# Designing a minibinder for 6-carboxy-5,6,7,8-tetrahydropterin synthase

The target is 6-carboxy-5,6,7,8-tetrahydropterin synthase from Acidobacteriota.

Target sequence: MYEVMIEEEFSAAHALRGYRGKCENMHGHNWKVEVYVRGEQLDQVGMLVDFKELKAATRRVMTYLDHQNLNELKPFDIEMNPSSEHLAGFILHKVAEEISDDRVNVYKVRVWETPSTCATYETTS

Starting binder: RVIFNLSEFDEDFENFAVIAYVGLKKLKGNPEPKGVSLDEFLEALKQFYSEEEIKEIFKKLIKRHGLKSSEDLLEAMVQYWERRNQ

A model of the two together, with the target as the first chain:
């Protein structure tokens, strides 16, 4: 089983609706995003995926989130709080739509809200 | 132009800078880091904070980071913005 990873980042504001303590306070963060792809077979040139394509697909998602108030963006406007956990799942699904196929799987996204705190979403097989 | 050592600025500064950029983007579309006036900066922040809250945040950050004025705080945030958008 081979695995590759790329990093991207975005900056945004968010507030967690109904959060205890500092409820509904707007916070700004610079999130670091790790996207993981795995598969058992390399292509003809010995790559699992093209890093340029993986980064490009990921950057399209970053562009959607970047310098936004996440509480005004779907699906974080009504359906769910823009927590780091929900962001990890959202990013995974959007990148997987472009990258995952029968040979390779975008299976894990990790988002770092600070240099020392992160949330991970990983698909189960 | 005074160049600030942004590595010495804390997470409260970064948090506030990100919120200001979000506010500027809502007001101007694609905010330009240079040419932002103090009035535009304050208008952007009023989308998220009361005037009293803004005054307290400015006072706190100016004192904490050894800045001389609100204009210095604006300039530090412009430099932070430029670095993040390279």
């Amino acid at each position: 089983m081979y695995e590759v990873m790329i990093e991207e980042e975005f900056s945004a504001a968010h507030a967690l609706r109904g959060y205890r303590g500092k409820c509904e306070n707007m916070h700004g963060h610079n999130w670091k995003v790790e996207v993981y792809v795995r598969g058992e077979q390399l292509d003809q040139v010995g790559m699992l995926v093209d890093f340029k394509e993986l980064k490009a697909a990921t950057r399209r998602v970053m562009t959607y989130l970047d310098h936004q108030n996440l509480n005004e963006l779907k699906p974080f406007d009504i359906e769910m709080n823009p927590s780091s956990e929900h962001l990890a799942g959202f990013i995974l699904h959007k990148v997987a739509e472009e990258i995952s196929d029968d040979r390779v799987n975008v299976y894990k996204v990790r988002v770092w809200e600070t240099p020392s705190t992160c949330a991970t979403y990983e698909t189960t097989s | 132009r005074v160049i600030f050592n942004l590595s010495e600025f804390d997470e409260d500064f970064e948090n506030f800078a990100v919120i200001a950029y979000v506010g500027l983007k809502k007001l101007k579309g694609n905010p330009e880091p240079k040419g932002v006036s103090l009035d535009e900066f304050l208008e952007a922040l009023k989308q998220f904070y009361s005037e009293e809250e803004i005054k307290e945040i400015f006072k706190k950050l100016i004192k904490r980071h050894g800045l001389k004025s609100s204009e210095d705080l604006l300039e530090a945030m412009v430099q932070y913005w430029e670095r993040r958008n390279q």

All structures and effects described here are computed, not measured, and real binding may differ.

## The binder's first helix and nearby loops

What does N15K+V22I+Y49F do to the starting design? It is predicted to bind worse. In the starting binder, N15 hydrogen-bonds to the backbone of target G28, V22 packs against target H67, Q68 and N69, and Y49 grazes target M26. The variant cannot be placed reliably on the target. Larger side chains at 15 or 22 may crowd the interface, but no single change can be blamed.

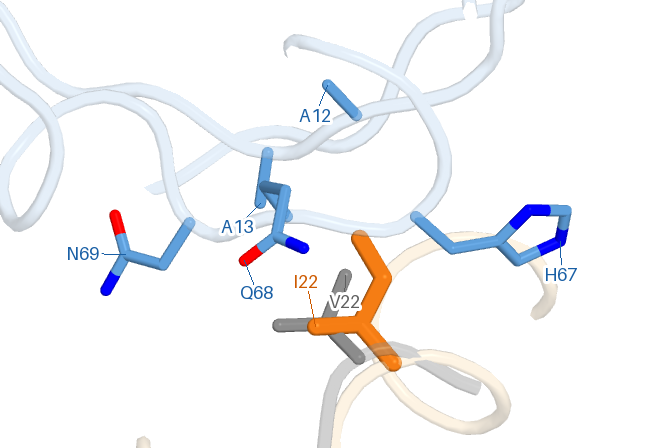
V22I beside target A12, A13, H67, Q68 and N69, with the old side chain gray, the new one orange and target residues blue. Only one of the repeated predictions is pictured each time, with dashes for its possible hydrogen bonds; the description keeps to bonds found in a majority of the models.

How does V22N fare by itself? It comes out behind the starting design in the prediction, again without a dependable pose. Asparagine is close to valine in size, but its amide needs hydrogen-bond partners, which the space against target H67, Q68 and N69 may not supply.

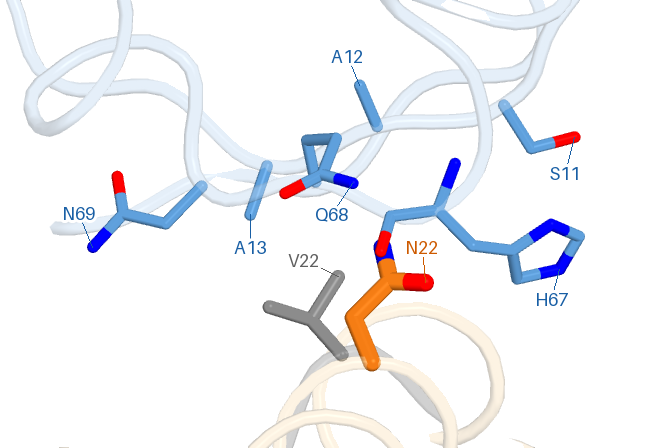
V22N near target A12, H67, Q68 and N69.

What about K25R, further along the helix? Predicted binding is about the same, so the starting design stays. Arginine keeps lysine's packing on target H67 but loses its hydrogen bond to the backbone of target D66. A new bond between binder E14 and target N30 may compensate.

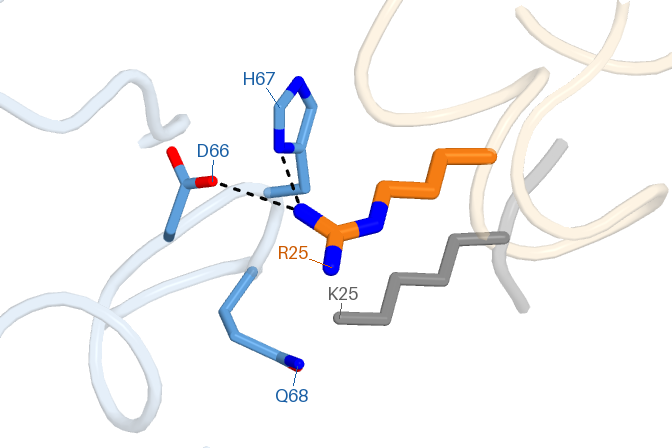
K25R beside target D66, H67 and Q68.

What follows from N15S? It is predicted to bind far better and becomes the best design so far. Serine keeps the hydrogen bond to the backbone of target G28 and also packs against that residue. Glycine has no side chain, so a short polar partner probably lets the helix settle closer.

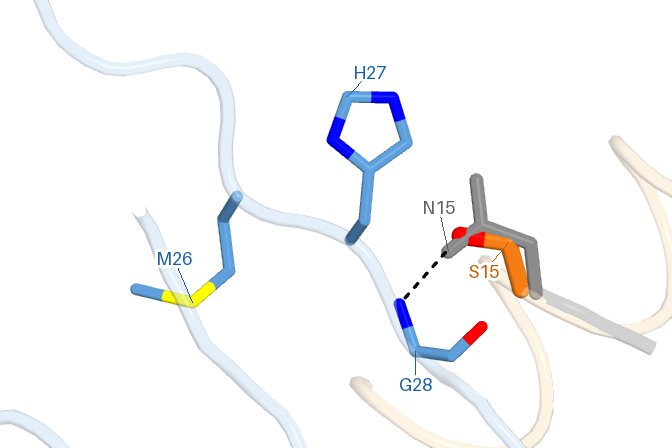
N15S beside target M26, H27 and G28.

With S15 in place, what is the effect of I19L? It is predicted to weaken binding and is dropped. Both isomers pack on target M26 and H27. Binder V22 gains target A13 and binder Y49 bonds to the backbone of target M26, but S15 stops packing on target G28. Leucine's different branching may shift the helix enough to spoil that fit.

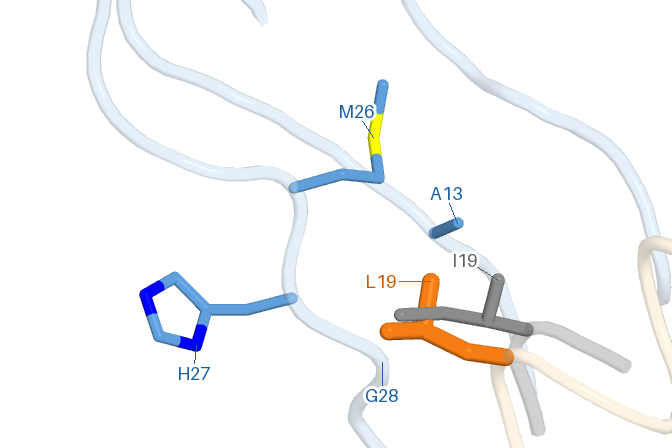
I19L among target A13, M26, H27 and G28.

How does N30E, in a binder loop, compare? It comes out behind in the prediction and is set aside. Neither side chain touches the target steadily, although binder V22 trades target N69 for A12. The contacts offer no clear explanation.

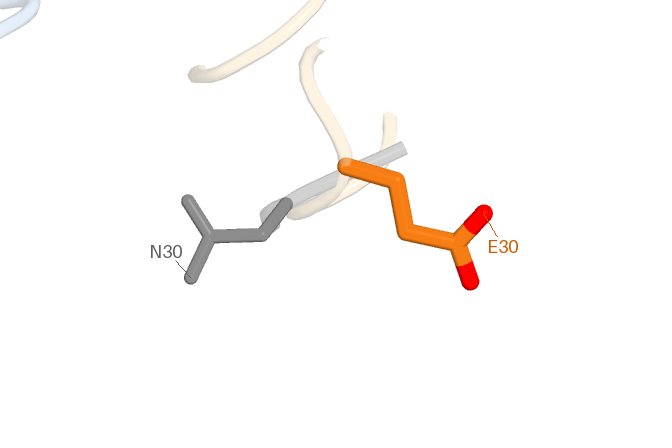
The binder's N30E change, with no target residue close enough to draw.

## The first and fourth helices

What happens with S15R+K26Y+Y80H? The variant is predicted to bind far worse than the S15 design and has no trustworthy pose. It replaces the small serine against target G28, the lysine that forms a salt bridge with target E72, and the tyrosine that hydrogen-bonds to target N30. Crowding and the loss of a charge pair are both plausible causes, and cannot be separated here.

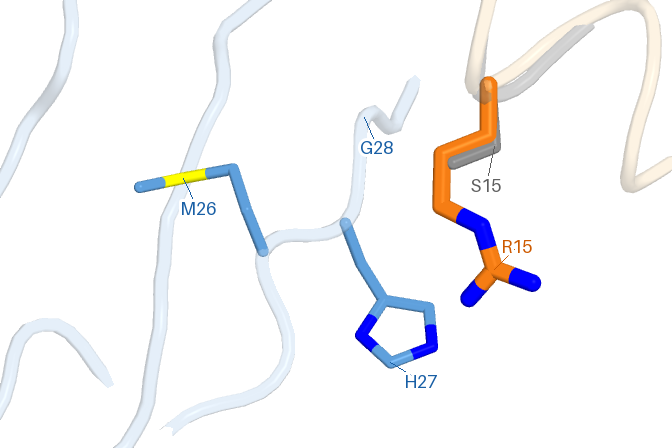
S15R near target M26, H27 and G28.

Where does F9D+L27E+R84K land? It is predicted to bind worse and is not kept. Binder R84 forms a salt bridge with target E9 and both bonds to and packs on target N30, whereas the shorter lysine only brushes N30. Positions 9 and 27 make no steady target contact, but replacing their hydrophobic side chains with acids could also unsettle the binder's fold.

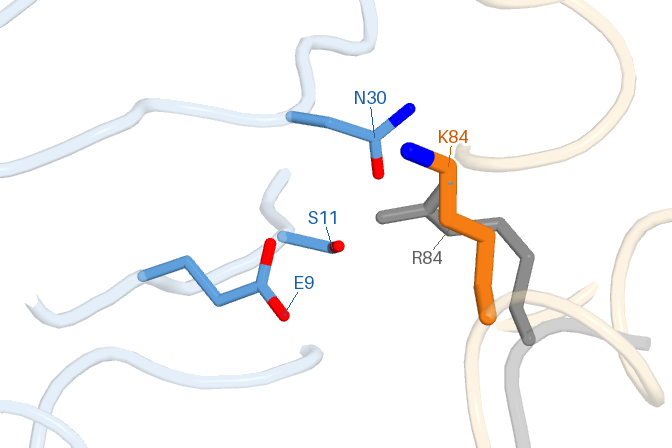
R84K near target E9, S11 and N30.

What does V18Y do in the middle of the first helix? It is predicted to weaken binding greatly, leaving the S15 design in the lead. Valine lies against target S11, A12 and G28, small residues that allow a close approach. With tyrosine no convincing pose emerges, probably because the ring has no room.

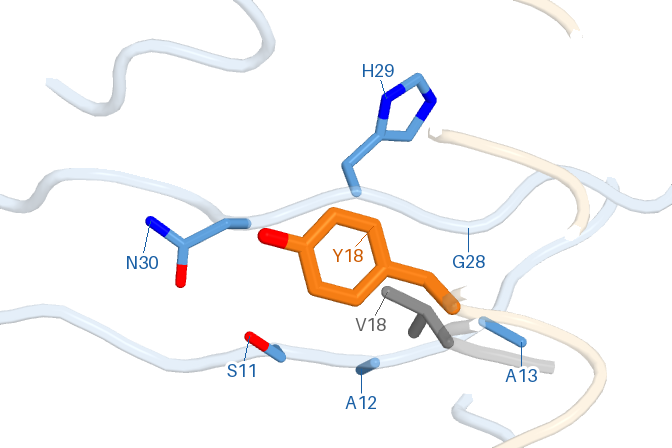
V18Y beside target S11, A12, G28 and H29.

And I19T, one position along? It comes out far behind in the prediction and is also dropped. Threonine hydrogen-bonds to the backbone of target G28 but gives up isoleucine's packing on target M26 and H27. Some contacts form elsewhere, yet binder S15, V18 and Y21 lose packing on target G28, S11 and H67, respectively. A polar bond seems a poor substitute for well-fitted hydrophobic bulk here.

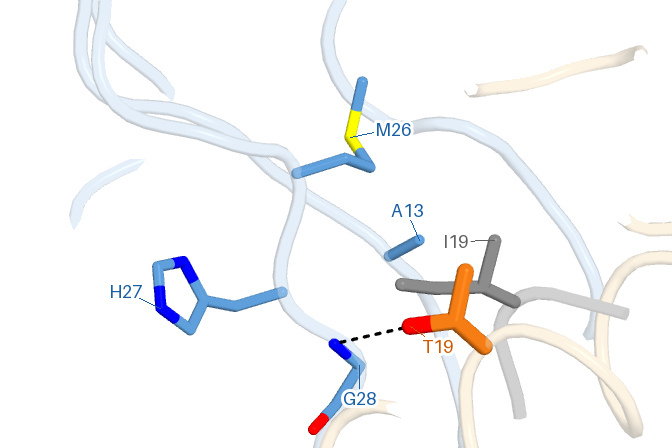
I19T among target A13, M26, H27 and G28.

## Around target M26 and H67

What comes of Y21W+F48M+Y80I? It is predicted to bind better, and all three changes join S15 in the best design so far. W21 packs on target H67 as tyrosine did, M48 takes over phenylalanine's contacts with target M26 and N69, and I80 gives up the hydrogen bond to target N30. Binder I19 now reaches target G28, and V22 reaches target A12 and A13. The first helix appears to sit more snugly, though this variant cannot say which change is responsible.

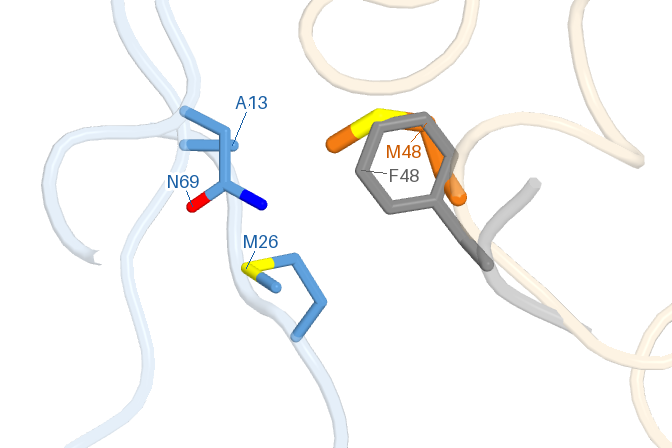
F48M beside target A13, M26 and N69.

What if M48F restores the original residue at just that position? It is predicted to bind far worse, so methionine stays. Phenylalanine keeps target M26 but loses N69, while binder I19, V22 and P31 lose target G28, A13 and H67, respectively. This isolates a benefit of methionine in this design, perhaps because its flexible chain fits where a rigid ring displaces its neighbors.

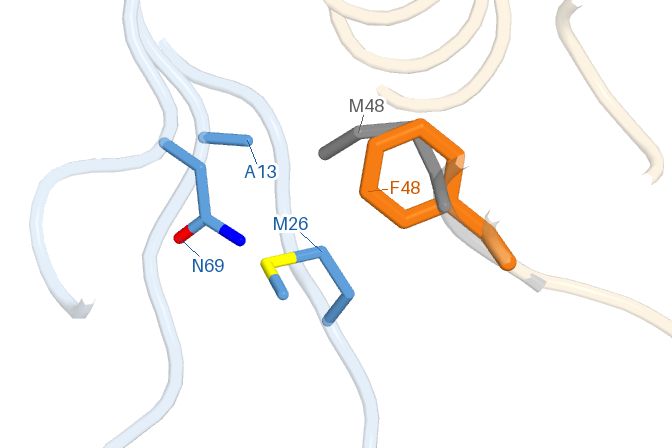
M48F beside target A13, M26 and N69.

How does the loop change P31Y turn out? It comes out far behind in the prediction, and proline is retained. P31 packs on target H67, whereas tyrosine finds no steady contact, and binder I19 loses target G28. Proline restricts the backbone, so it may shape the loop as well as supply a contact.

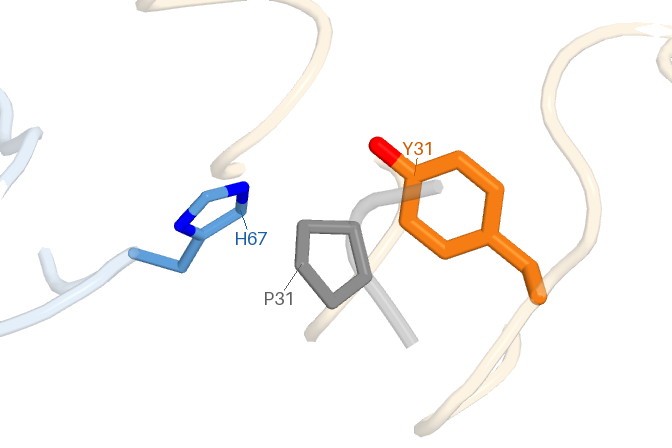
P31Y near target H67.

What does E53S do in the third helix? Predicted binding is essentially unchanged, and the change is not adopted. Glutamate only skims target N25, and serine makes no lasting contact. Binder V22 loses target A13 and binder Y49 loses its bond to the backbone of target M26, apparently at little cost.

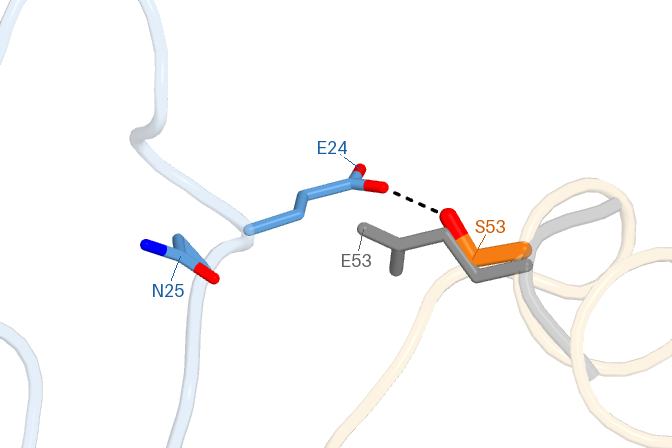
E53S near target E24 and N25.

What about Y49H, in the loop after the second helix? It is predicted to weaken binding and is discarded. Tyrosine's hydroxyl can reach the backbone of target M26, while the shorter histidine hardly meets that residue, and binder M48 loses target N69. Since the previous variant lost the same hydrogen bond with little effect, the fit of the ring and its neighbor may matter more than the bond.

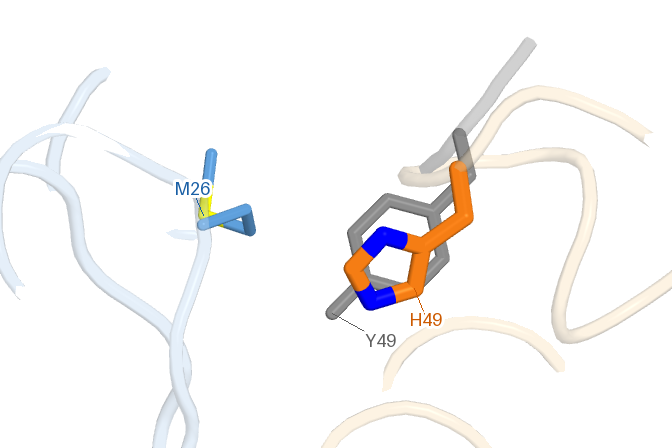
Y49H beside target M26.

How does K25R behave now that the design carries S15, W21, M48 and I80? It is predicted to bind far worse, so lysine remains. Both side chains bond to the backbone of target D66 and pack on target H67, leaving the drop unexplained. A change that is neutral in one design need not be neutral in its descendants.

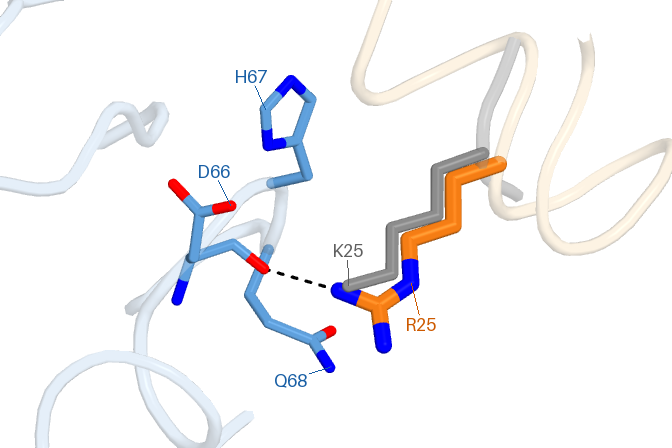
K25R beside target D66, H67 and Q68.

What is the result of I19K? It comes out far behind in the prediction and is not carried forward. Isoleucine here packs on target A13, M26, H27 and G28, while the lysine variant has no reliable pose. Burying a charge among these residues is probably costly. With leucine and threonine also behind, the site seems to favor both isoleucine's shape and its nonpolar character.

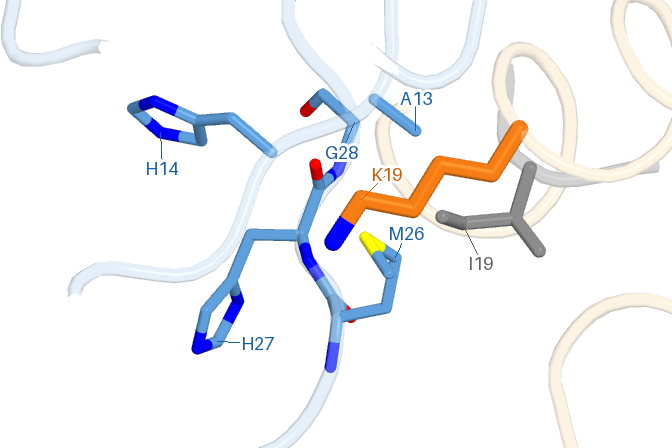
I19K near target A13, M26, H27 and G28.

Where does W21A leave the design? It is predicted to strengthen binding and is kept. Alanine makes only a glancing contact with target H67, where tryptophan packed. Binder V18 gains target H29, while V22 loses target A13 and Y49 loses its bond to target M26. Removing the ring may let the helix settle differently, though the contacts do not fully explain the gain.

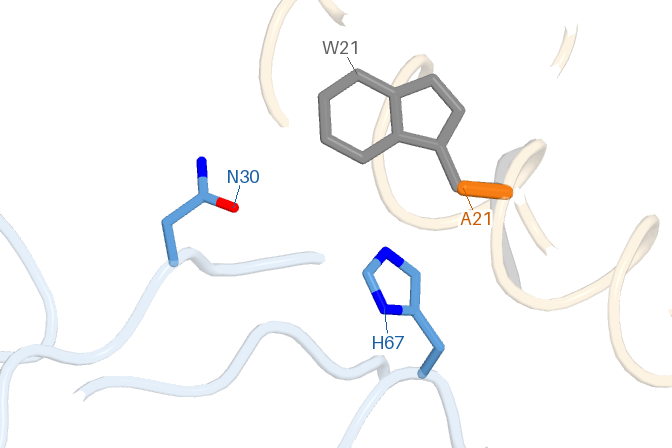
W21A near target N30 and H67.

## The whole interface

The best design overall carries N15S+Y21A+F48M+Y80I. It is predicted to bind far better than the starting design, with a confidently modelled interface.

Final binder: RVIFNLSEFDEDFESFAVIAAVGLKKLKGNPEPKGVSLDEFLEALKQMYSEEEIKEIFKKLIKRHGLKSSEDLLEAMVQIWERRNQ

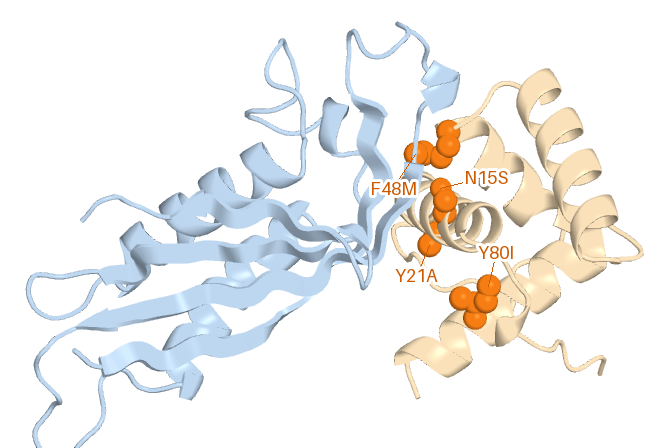
The final complex, with the target pale blue, the binder pale orange and side chains that differ from the start as orange spheres.

The predictions favor a first helix that lies close against the target. Binder position 15 suits a small hydrogen-bonding serine at target G28. Position 18 suits a compact valine against target S11, A12, G28 and H29, position 19 an isoleucine against target M26, H27 and G28, and position 22 a valine against target A12 and H67 through N69. At 21, alanine is preferred to tryptophan.

Around this core, the predictions favor flexible M48 against target M26 and N69, Y49 on target M26, and P31 on target H67, which binder W81 also touches. Binder K25 bonds to the backbone of target D66. Binder K26 and R84 pair with target E72 and E9, though neither is tested alone.

The changes to avoid, by these predictions, are a bulky ring at binder position 18, 31 or 48, polar or charged side chains at 19, and asparagine at 22. Even the conservative I19L, Y49H and K25R can weaken predicted binding, so each needs judging in the design that will carry it.